# Shaping a minibinder for a CoA-binding domain

An arginine on a target loop meets acidic side chains of the starting binder, beside a nonpolar patch edged with more charges. The target is a bacterial CoA-binding domain-containing protein, and the binder has 70 residues in three helices. All structures and binding outcomes here come from prediction, not experiment.

Target: MSNIARILQDSRIIAIVGMSDKPERASHEVADYLLRHGYRVLPVNPALAGRDVLGQRAYATLTQAAAAVAPARIDIVDCFRKPADILPIAEEAIAVKAGCLWLQLDVINEEAAQLARAAGLDVVMDHCTKIEHRKLAVAA

Starting binder: LEEFLRKLAATEKEFAQIPASDSEAIEDLEFDYQLMKKMYEKDVQLDRAIAEAEANGKAGLEALKAVLNQ

Here is the predicted structure of the unmutated complex.
Amino acid sequence: MSNIARILQDSRIIAIVGMSDKPERASHEVADYLLRHGYRVLPVNPALAGRDVLGQRAYATLTQAAAAVAPARIDIVDCFRKPADILPIAEEAIAVKAGCLWLQLDVINEEAAQLARAAGLDVVMDHCTKIEHRKLAVAA
Amino acid sequence: LEEFLRKLAATEKEFAQIPASDSEAIEDLEFDYQLMKKMYEKDVQLDRAIAEAEANGKAGLEALKAVLNQ
């Protein structure tokens, strides 16, 4: 069983950093998919704070999302942000003791990945949580 | 396909509404556009591999295994 497969099977709570309220966006489609497959989804985007997206309360920051689910942890920080924006997100994921820093398709930041790994987080880059979950379901 | 084409059209309209001088907004939307497109390409690739496995036995199964190992 791959590391990605293990992460998805063991996770329950996924924060989506860069969540959009526009149905055409990848983050919205992925959030909807993950909700339909039994994950708790925490939308994170300062622009959406306090609103509901797909029936889920949105938070301005990863820290606020983590506080809302405490004492449970955020298992995956699923990042829909440009590579240049990832380092602060990685620092916040470390601070809240998330399980995994996950960077979406074409999102690669080696500095952030090394920082998160050194802090004990799993790291996945350049993969889509939805696509990898689909692969897992097909293999079962 | 039809749903994806609607998503592309909506995104193209959004591009047209951003002033050319707002390079950060253009950059952000371009990122969203490329991510949407890449995810669709991966979804279609997987859909095709599944369909081939259902239709073509051993050869289709090999194609599916290759996609699953990406």

Every replacement is in the binder, and each round is compared with the best design so far.

## Round 1: Lys38 to Pro, Met39 to Tyr, Asp43 to Glu, Leu46 to Pro

Q: How does helix 2 take these replacements?

A: The variant is predicted to bind far worse and is dropped. Lys38 and Asp43 formed salt bridges, while Met39 and Leu46 packed against the target. No reliable pose emerges, plausibly because prolines disrupt the helix.

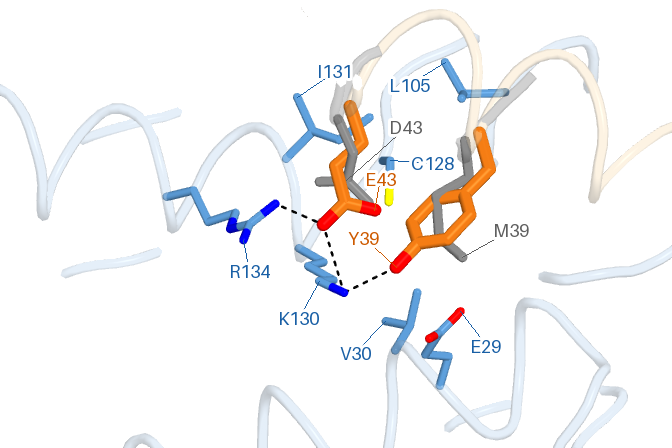
Met39 to Tyr and Asp43 to Glu, old side chains gray and new orange, with target Glu29, Lys130 and Arg134 in blue. Throughout, dashed lines are the polar contacts of just the one model drawn; the discussion ignores those that don't recur across predictions.

## Round 2: Ala10 to Ile, Asp32 to Gln

Q: What comes of adding bulk to helix 1 and removing a charge from helix 2?

A: Predicted binding is improved, and both are kept. Ile10 packs against target Glu24, which alanine only grazed. Gln32 gives up the salt bridge to target Arg25 but still rests against it. Either could be responsible.

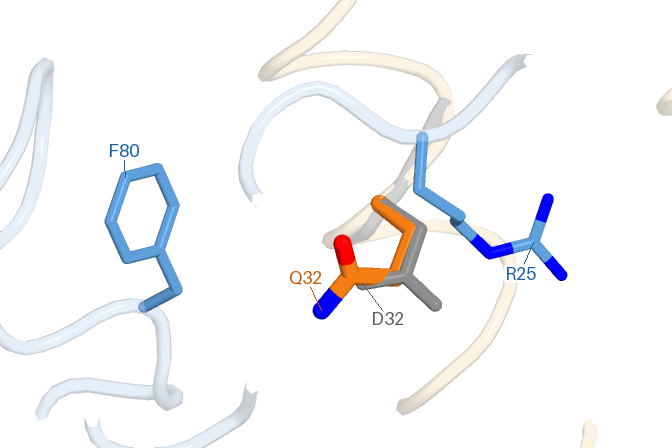
Asp32 to Gln, with target Arg25 and Phe80.

## Round 3: Gln32 to Leu, Asp43 to Trp

Q: Do hydrophobic side chains suit these helix 2 positions?

A: The pair is predicted to be very harmful and is discarded. The binder cannot be placed with confidence. Asp43 paired with target Lys130 and Arg134, so a bulky, uncharged ring probably fits poorly there.

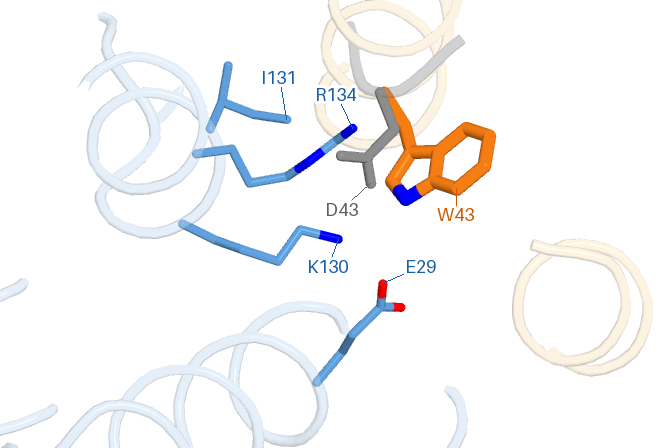
Asp43 to Trp, laid onto the earlier pose, with target Lys130, Ile131 and Arg134.

## Round 4: Ile10 to Ala, Leu46 to Glu

Q: What happens with alanine restored and another acid on helix 2?

A: The modelled interaction gets much weaker, so neither stays. Ala10 loses the packing on target Glu24. Glu46 leaves target Arg134 for Ile131 and forms no salt bridge, suggesting that nearby positive charges do not guarantee an acid a partner.

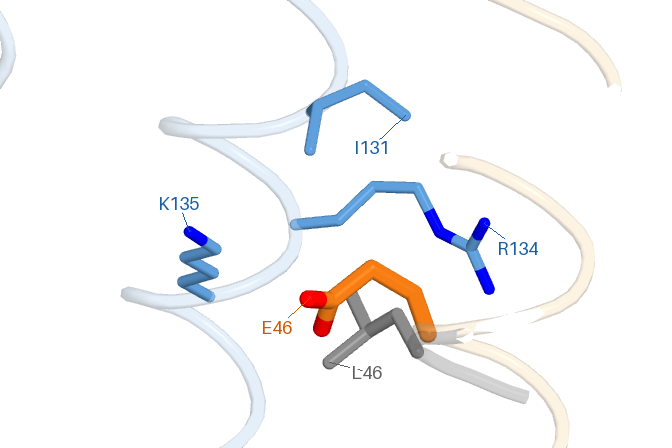
Leu46 to Glu, with target Ile131, Arg134 and Lys135.

## Round 5: Gln32 to Leu, Leu35 to Ile, Lys38 to Tyr, Met39 to Tyr

Q: How does helix 2 fare with branched and aromatic replacements?

A: Predicted binding is sharply reduced, and the set is rejected. Leu35 and Met39 both packed on target Ala26, and Lys38 paired with target Asp106. Stiffer shapes may fit badly, but no trustworthy pose is available to show it.

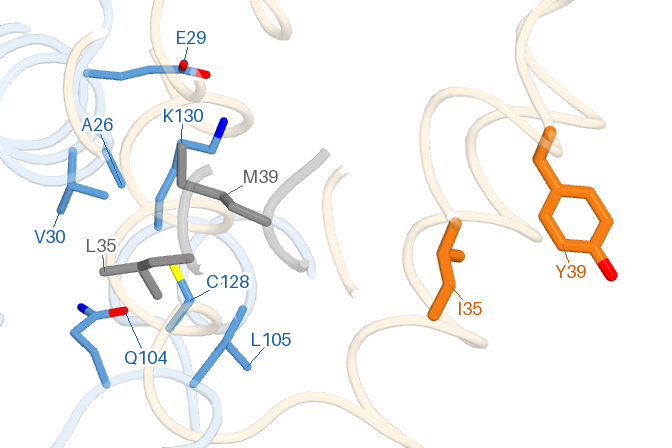
Met39 to Tyr and Leu35 to Ile, laid onto the earlier pose, with target Ala26, Leu105 and Cys128.

## Round 6: Asp28 to Val, Asp47 to Glu

Q: What if helix 2 loses one acid and lengthens another?

A: This is predicted to be deleterious and is not retained. Glu47 preserves the salt bridge to target Arg134. Val28 cannot form the one to target Lys82, which is the likelier cost.

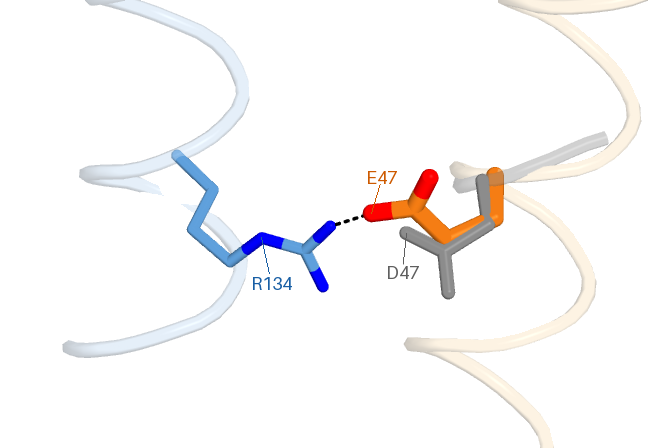
Asp47 to Glu, with target Arg134.

## Round 7: Asp28 to Tyr, Lys38 to Leu, Leu46 to Val, Gln70 to Phe

Q: What does a more hydrophobic helix 2 and C-terminus do?

A: The design is predicted to bind much worse and is set aside. The binder shifts, and its salt bridges to target Lys82 and Asp106 from positions 28 and 38 disappear. Val46 no longer reaches target Lys135, and Phe70 packing there apparently cannot compensate.

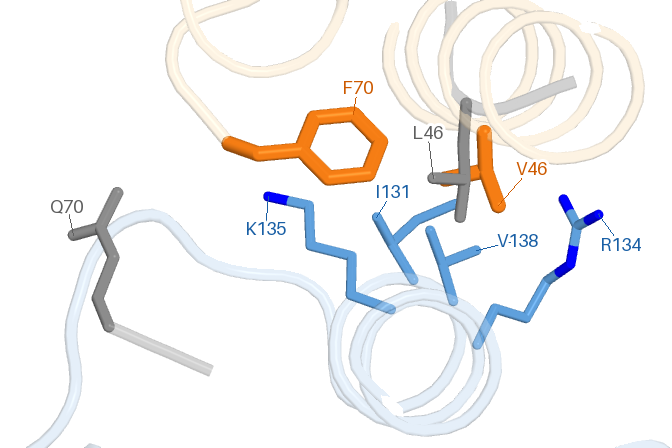
Leu46 to Val and Gln70 to Phe, with target Arg134 and Lys135.

## Round 8: Leu29 to Phe, Phe31 to Met, Leu46 to Met, Asp47 to Glu

Q: Does it matter where helix 2 carries its aromatic ring?

A: Together, these are predicted to be strongly deleterious, and none is kept. Met31 retains target Phe80 and Arg81 but loses Lys82 and Val107, while Phe29 only brushes target Arg25. Positions 46 and 47 keep their partners, which points toward the broad ring at 31.

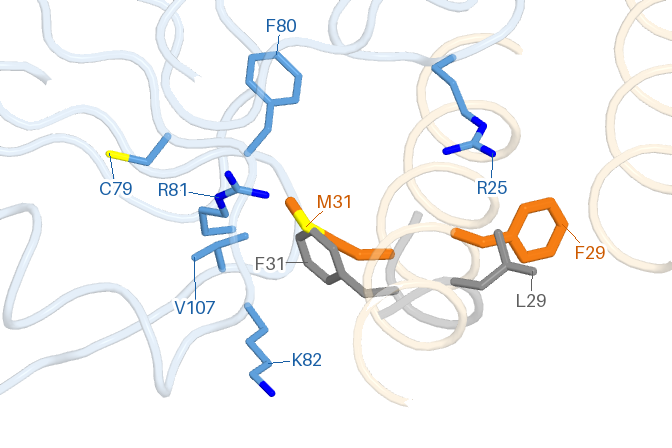
Phe31 to Met and Leu29 to Phe, with target Arg25, Phe80, Lys82 and Val107.

## Round 9: Glu14 to Asp, Leu35 to Phe, Lys38 to Phe, Leu68 to Tyr

Q: How do a shorter acid in helix 1 and rings in helices 2 and 3 perform?

A: The modelled interaction gets weaker, and the variant is dropped. Asp14 and Tyr68 keep their partners, but Phe38 forfeits the salt bridge to target Asp106. Phe35 trades target Ala26 and Leu105 for Val107, possibly crowding binder Phe31, which loses target Phe80 and Arg81.

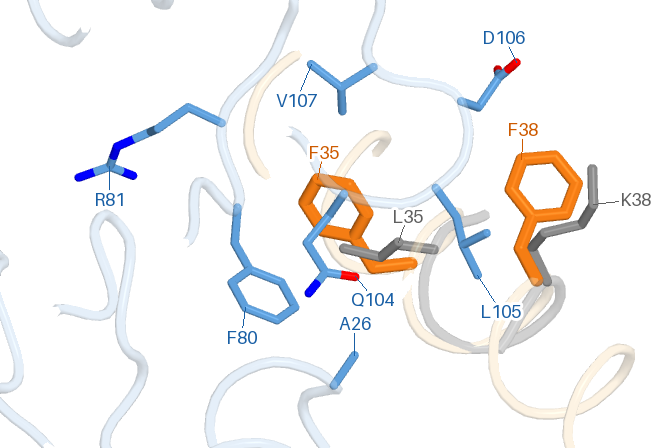
Leu35 to Phe and Lys38 to Phe, with target Phe80, Leu105, Asp106 and Val107.

## Round 10: Leu1 to Gln, Met36 to Val, Glu54 to Ala, Lys58 to Pro

Q: What follows from replacements scattered along the chain?

A: They are predicted to be beneficial and are carried forward. Only position 36, on helix 2, touches the target, moving from Glu24 to Ala26. That nonpolar match may help, though the other replacements could act through the fold.

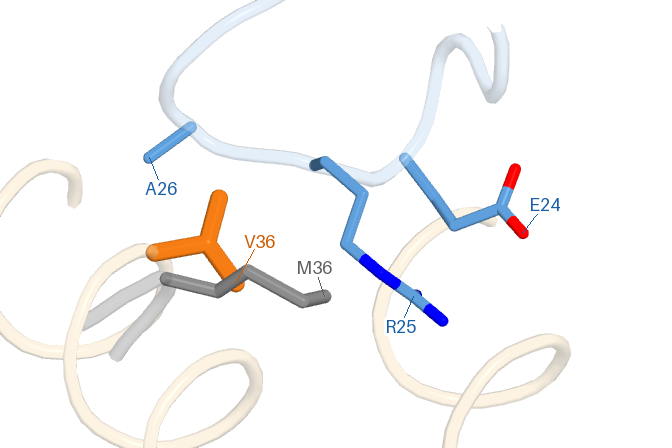
Met36 to Val, with target Glu24, Arg25 and Ala26.

## Round 11: Leu29 to Gly, Leu35 to Arg, Val36 to Gly, Leu64 to Val

Q: What if helix 2 takes glycines and an arginine while helix 3 loses bulk?

A: Predicted binding is greatly reduced, so these are discarded. Arg35 gains a salt bridge to target Asp106 but abandons Ala26 and Phe80. Gly36 and Val64 lose most of their packing, and glycine may also loosen the helix.

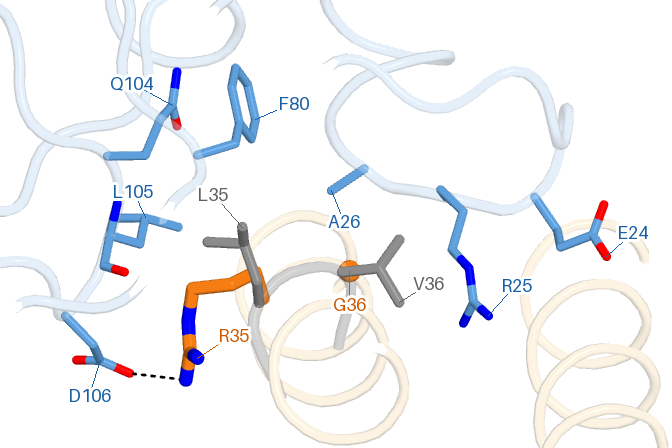
Leu35 to Arg and Val36 to Gly, with target Ala26, Phe80 and Asp106.

## Round 12: Gln32 to Lys, Leu46 to Ala

Q: How does helix 2 respond to a positive charge and a trimmed side chain?

A: The pair is predicted to be harmful and is left behind. Lys32 sits against the similarly charged target Arg25, and Ala46 scarcely reaches target Arg134. Repulsion and lost packing may both contribute.

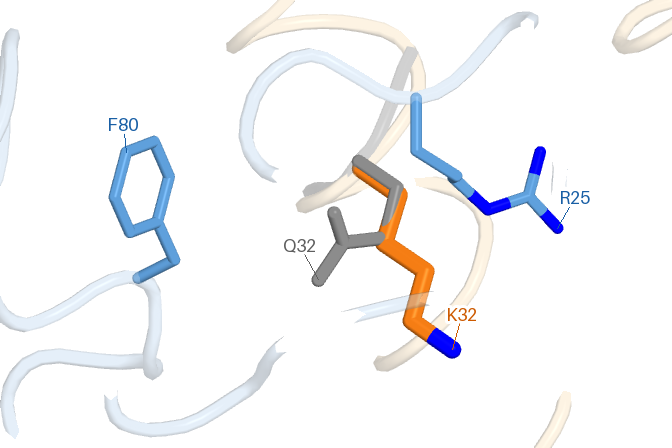
Gln32 to Lys, with target Arg25 and Phe80.

## Round 13: Gln45 to Glu, Glu52 to Asp

Q: Do these conservative helix 2 replacements register?

A: Predicted binding is essentially unchanged, and the best design so far stands. Neither position has a lasting target contact before or after.

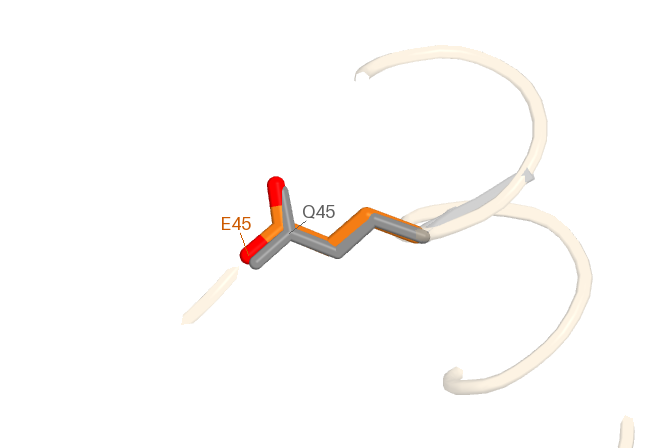
Gln45 to Glu, with no target residue close enough to draw.

## Round 14: Ala20 to Pro, Lys65 to Gln

Q: What about a loop proline and one less charge on helix 3?

A: They are predicted to be neutral and are not adopted. Neither position holds the target here, and loops generally accommodate proline more easily than helix centers do.

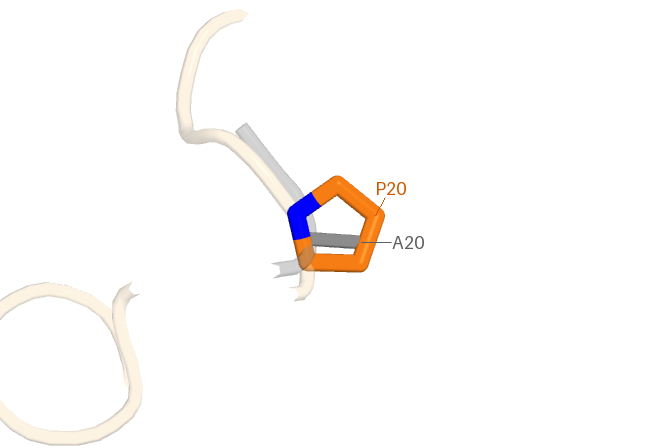
Ala20 to Pro, with no target residue near enough to show.

## Round 15: Lys38 to Phe, Met39 to Gln, Ile50 to Ala, Gln70 to Ile

Q: What results from redistributing hydrophobic groups across helix 2 and the tail?

A: The variant is predicted to bind worse and is rejected. Phe38 again lacks the salt bridge to target Asp106, and Gln39 loses target Glu29 and Ile131. Ala50 still meets target Val138, while Ile70 gains Leu136 and Ala139, seemingly too little to offset the central losses.

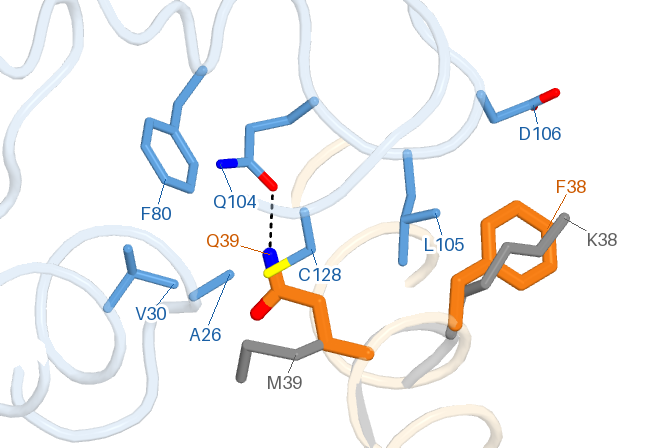
Met39 to Gln and Lys38 to Phe, with target Ala26, Leu105, Asp106 and Cys128.

## Round 16: Phe15 to Leu, Ser23 to Thr, Gln45 to Glu, Leu61 to Met

Q: What do modest replacements across all three helices bring?

A: The modelled interaction gets stronger, and all are kept. None steadily touches the target, so their own contacts do not explain it. Elsewhere, binder Gln32 gains a hydrogen bond to the backbone of target Phe80, and binder Tyr40 packs on target Glu29, perhaps reflecting a subtle repositioning.

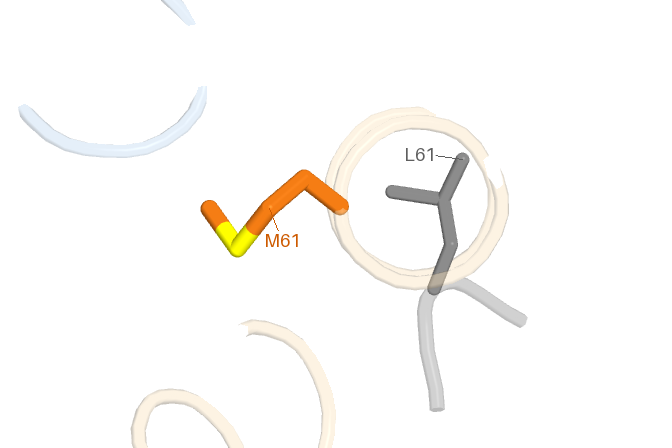
Leu61 to Met, with the old binder laid onto the new pose and no target residue close enough to draw.

## Round 17: Thr11 to Ser, Leu29 to Ala, Asp43 to Asn, Lys65 to Glu

Q: How do smaller side chains and altered charges fare across the helices?

A: Predicted binding is reduced, and the set is dropped. Asn43 hydrogen-bonds to target Arg134 but loses the salt bridges to it and Lys130, a probable cost. Ser11 loses the hydrogen bond to target Arg25, Ala29 no longer grazes that residue, and Glu65 leaves target Ala139.

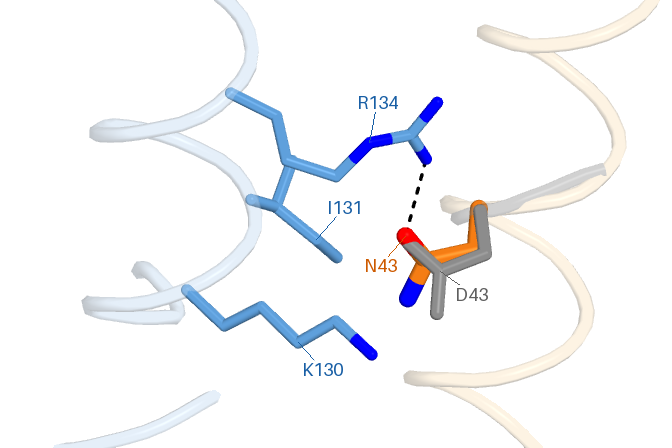
Asp43 to Asn, with target Lys130, Ile131 and Arg134.

## What the target wants

The best design overall combines rounds 2, 10 and 16. It has a confidently modelled interface and is predicted to bind far better than the start.

Final binder: QEEFLRKLAITEKELAQIPASDTEAIEDLEFQYQLVKKMYEKDVELDRAIAEAAANGPAGMEALKAVLNQ

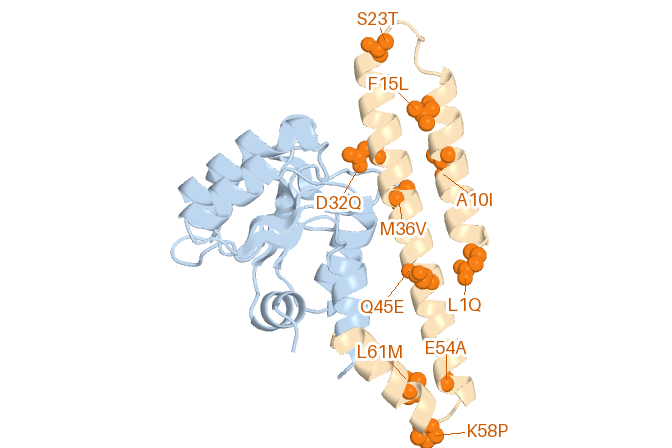
The final complex, target pale blue and binder pale orange, with side chains that differ from the start as orange spheres.

Because replacements came in groups, preferences at single positions are inferences. The predictions favor a hydrophobic core on binder helix 2: aromatic Phe31, Leu35, compact Val36 and flexible Met39, which together cover target Ala26, Phe80, Leu105, Val107 and Cys128. Binder Leu46 lies along target Arg134 and Lys135, and every variant replacing it is predicted to bind worse.

Around this core, they favor matched charges: binder Asp28 with target Lys82, binder Lys38 with target Asp106, and binder Asp43 and Asp47 with target Arg134. Binder Ile10 packs on target Glu24, while binder Thr11, Glu14 and neutral Gln32 attend to target Arg25.

The predictions argue against prolines or glycines within helix 2, a positive charge facing target Arg25, extra rings in the core, and trading salt bridges for hydrophobic bulk.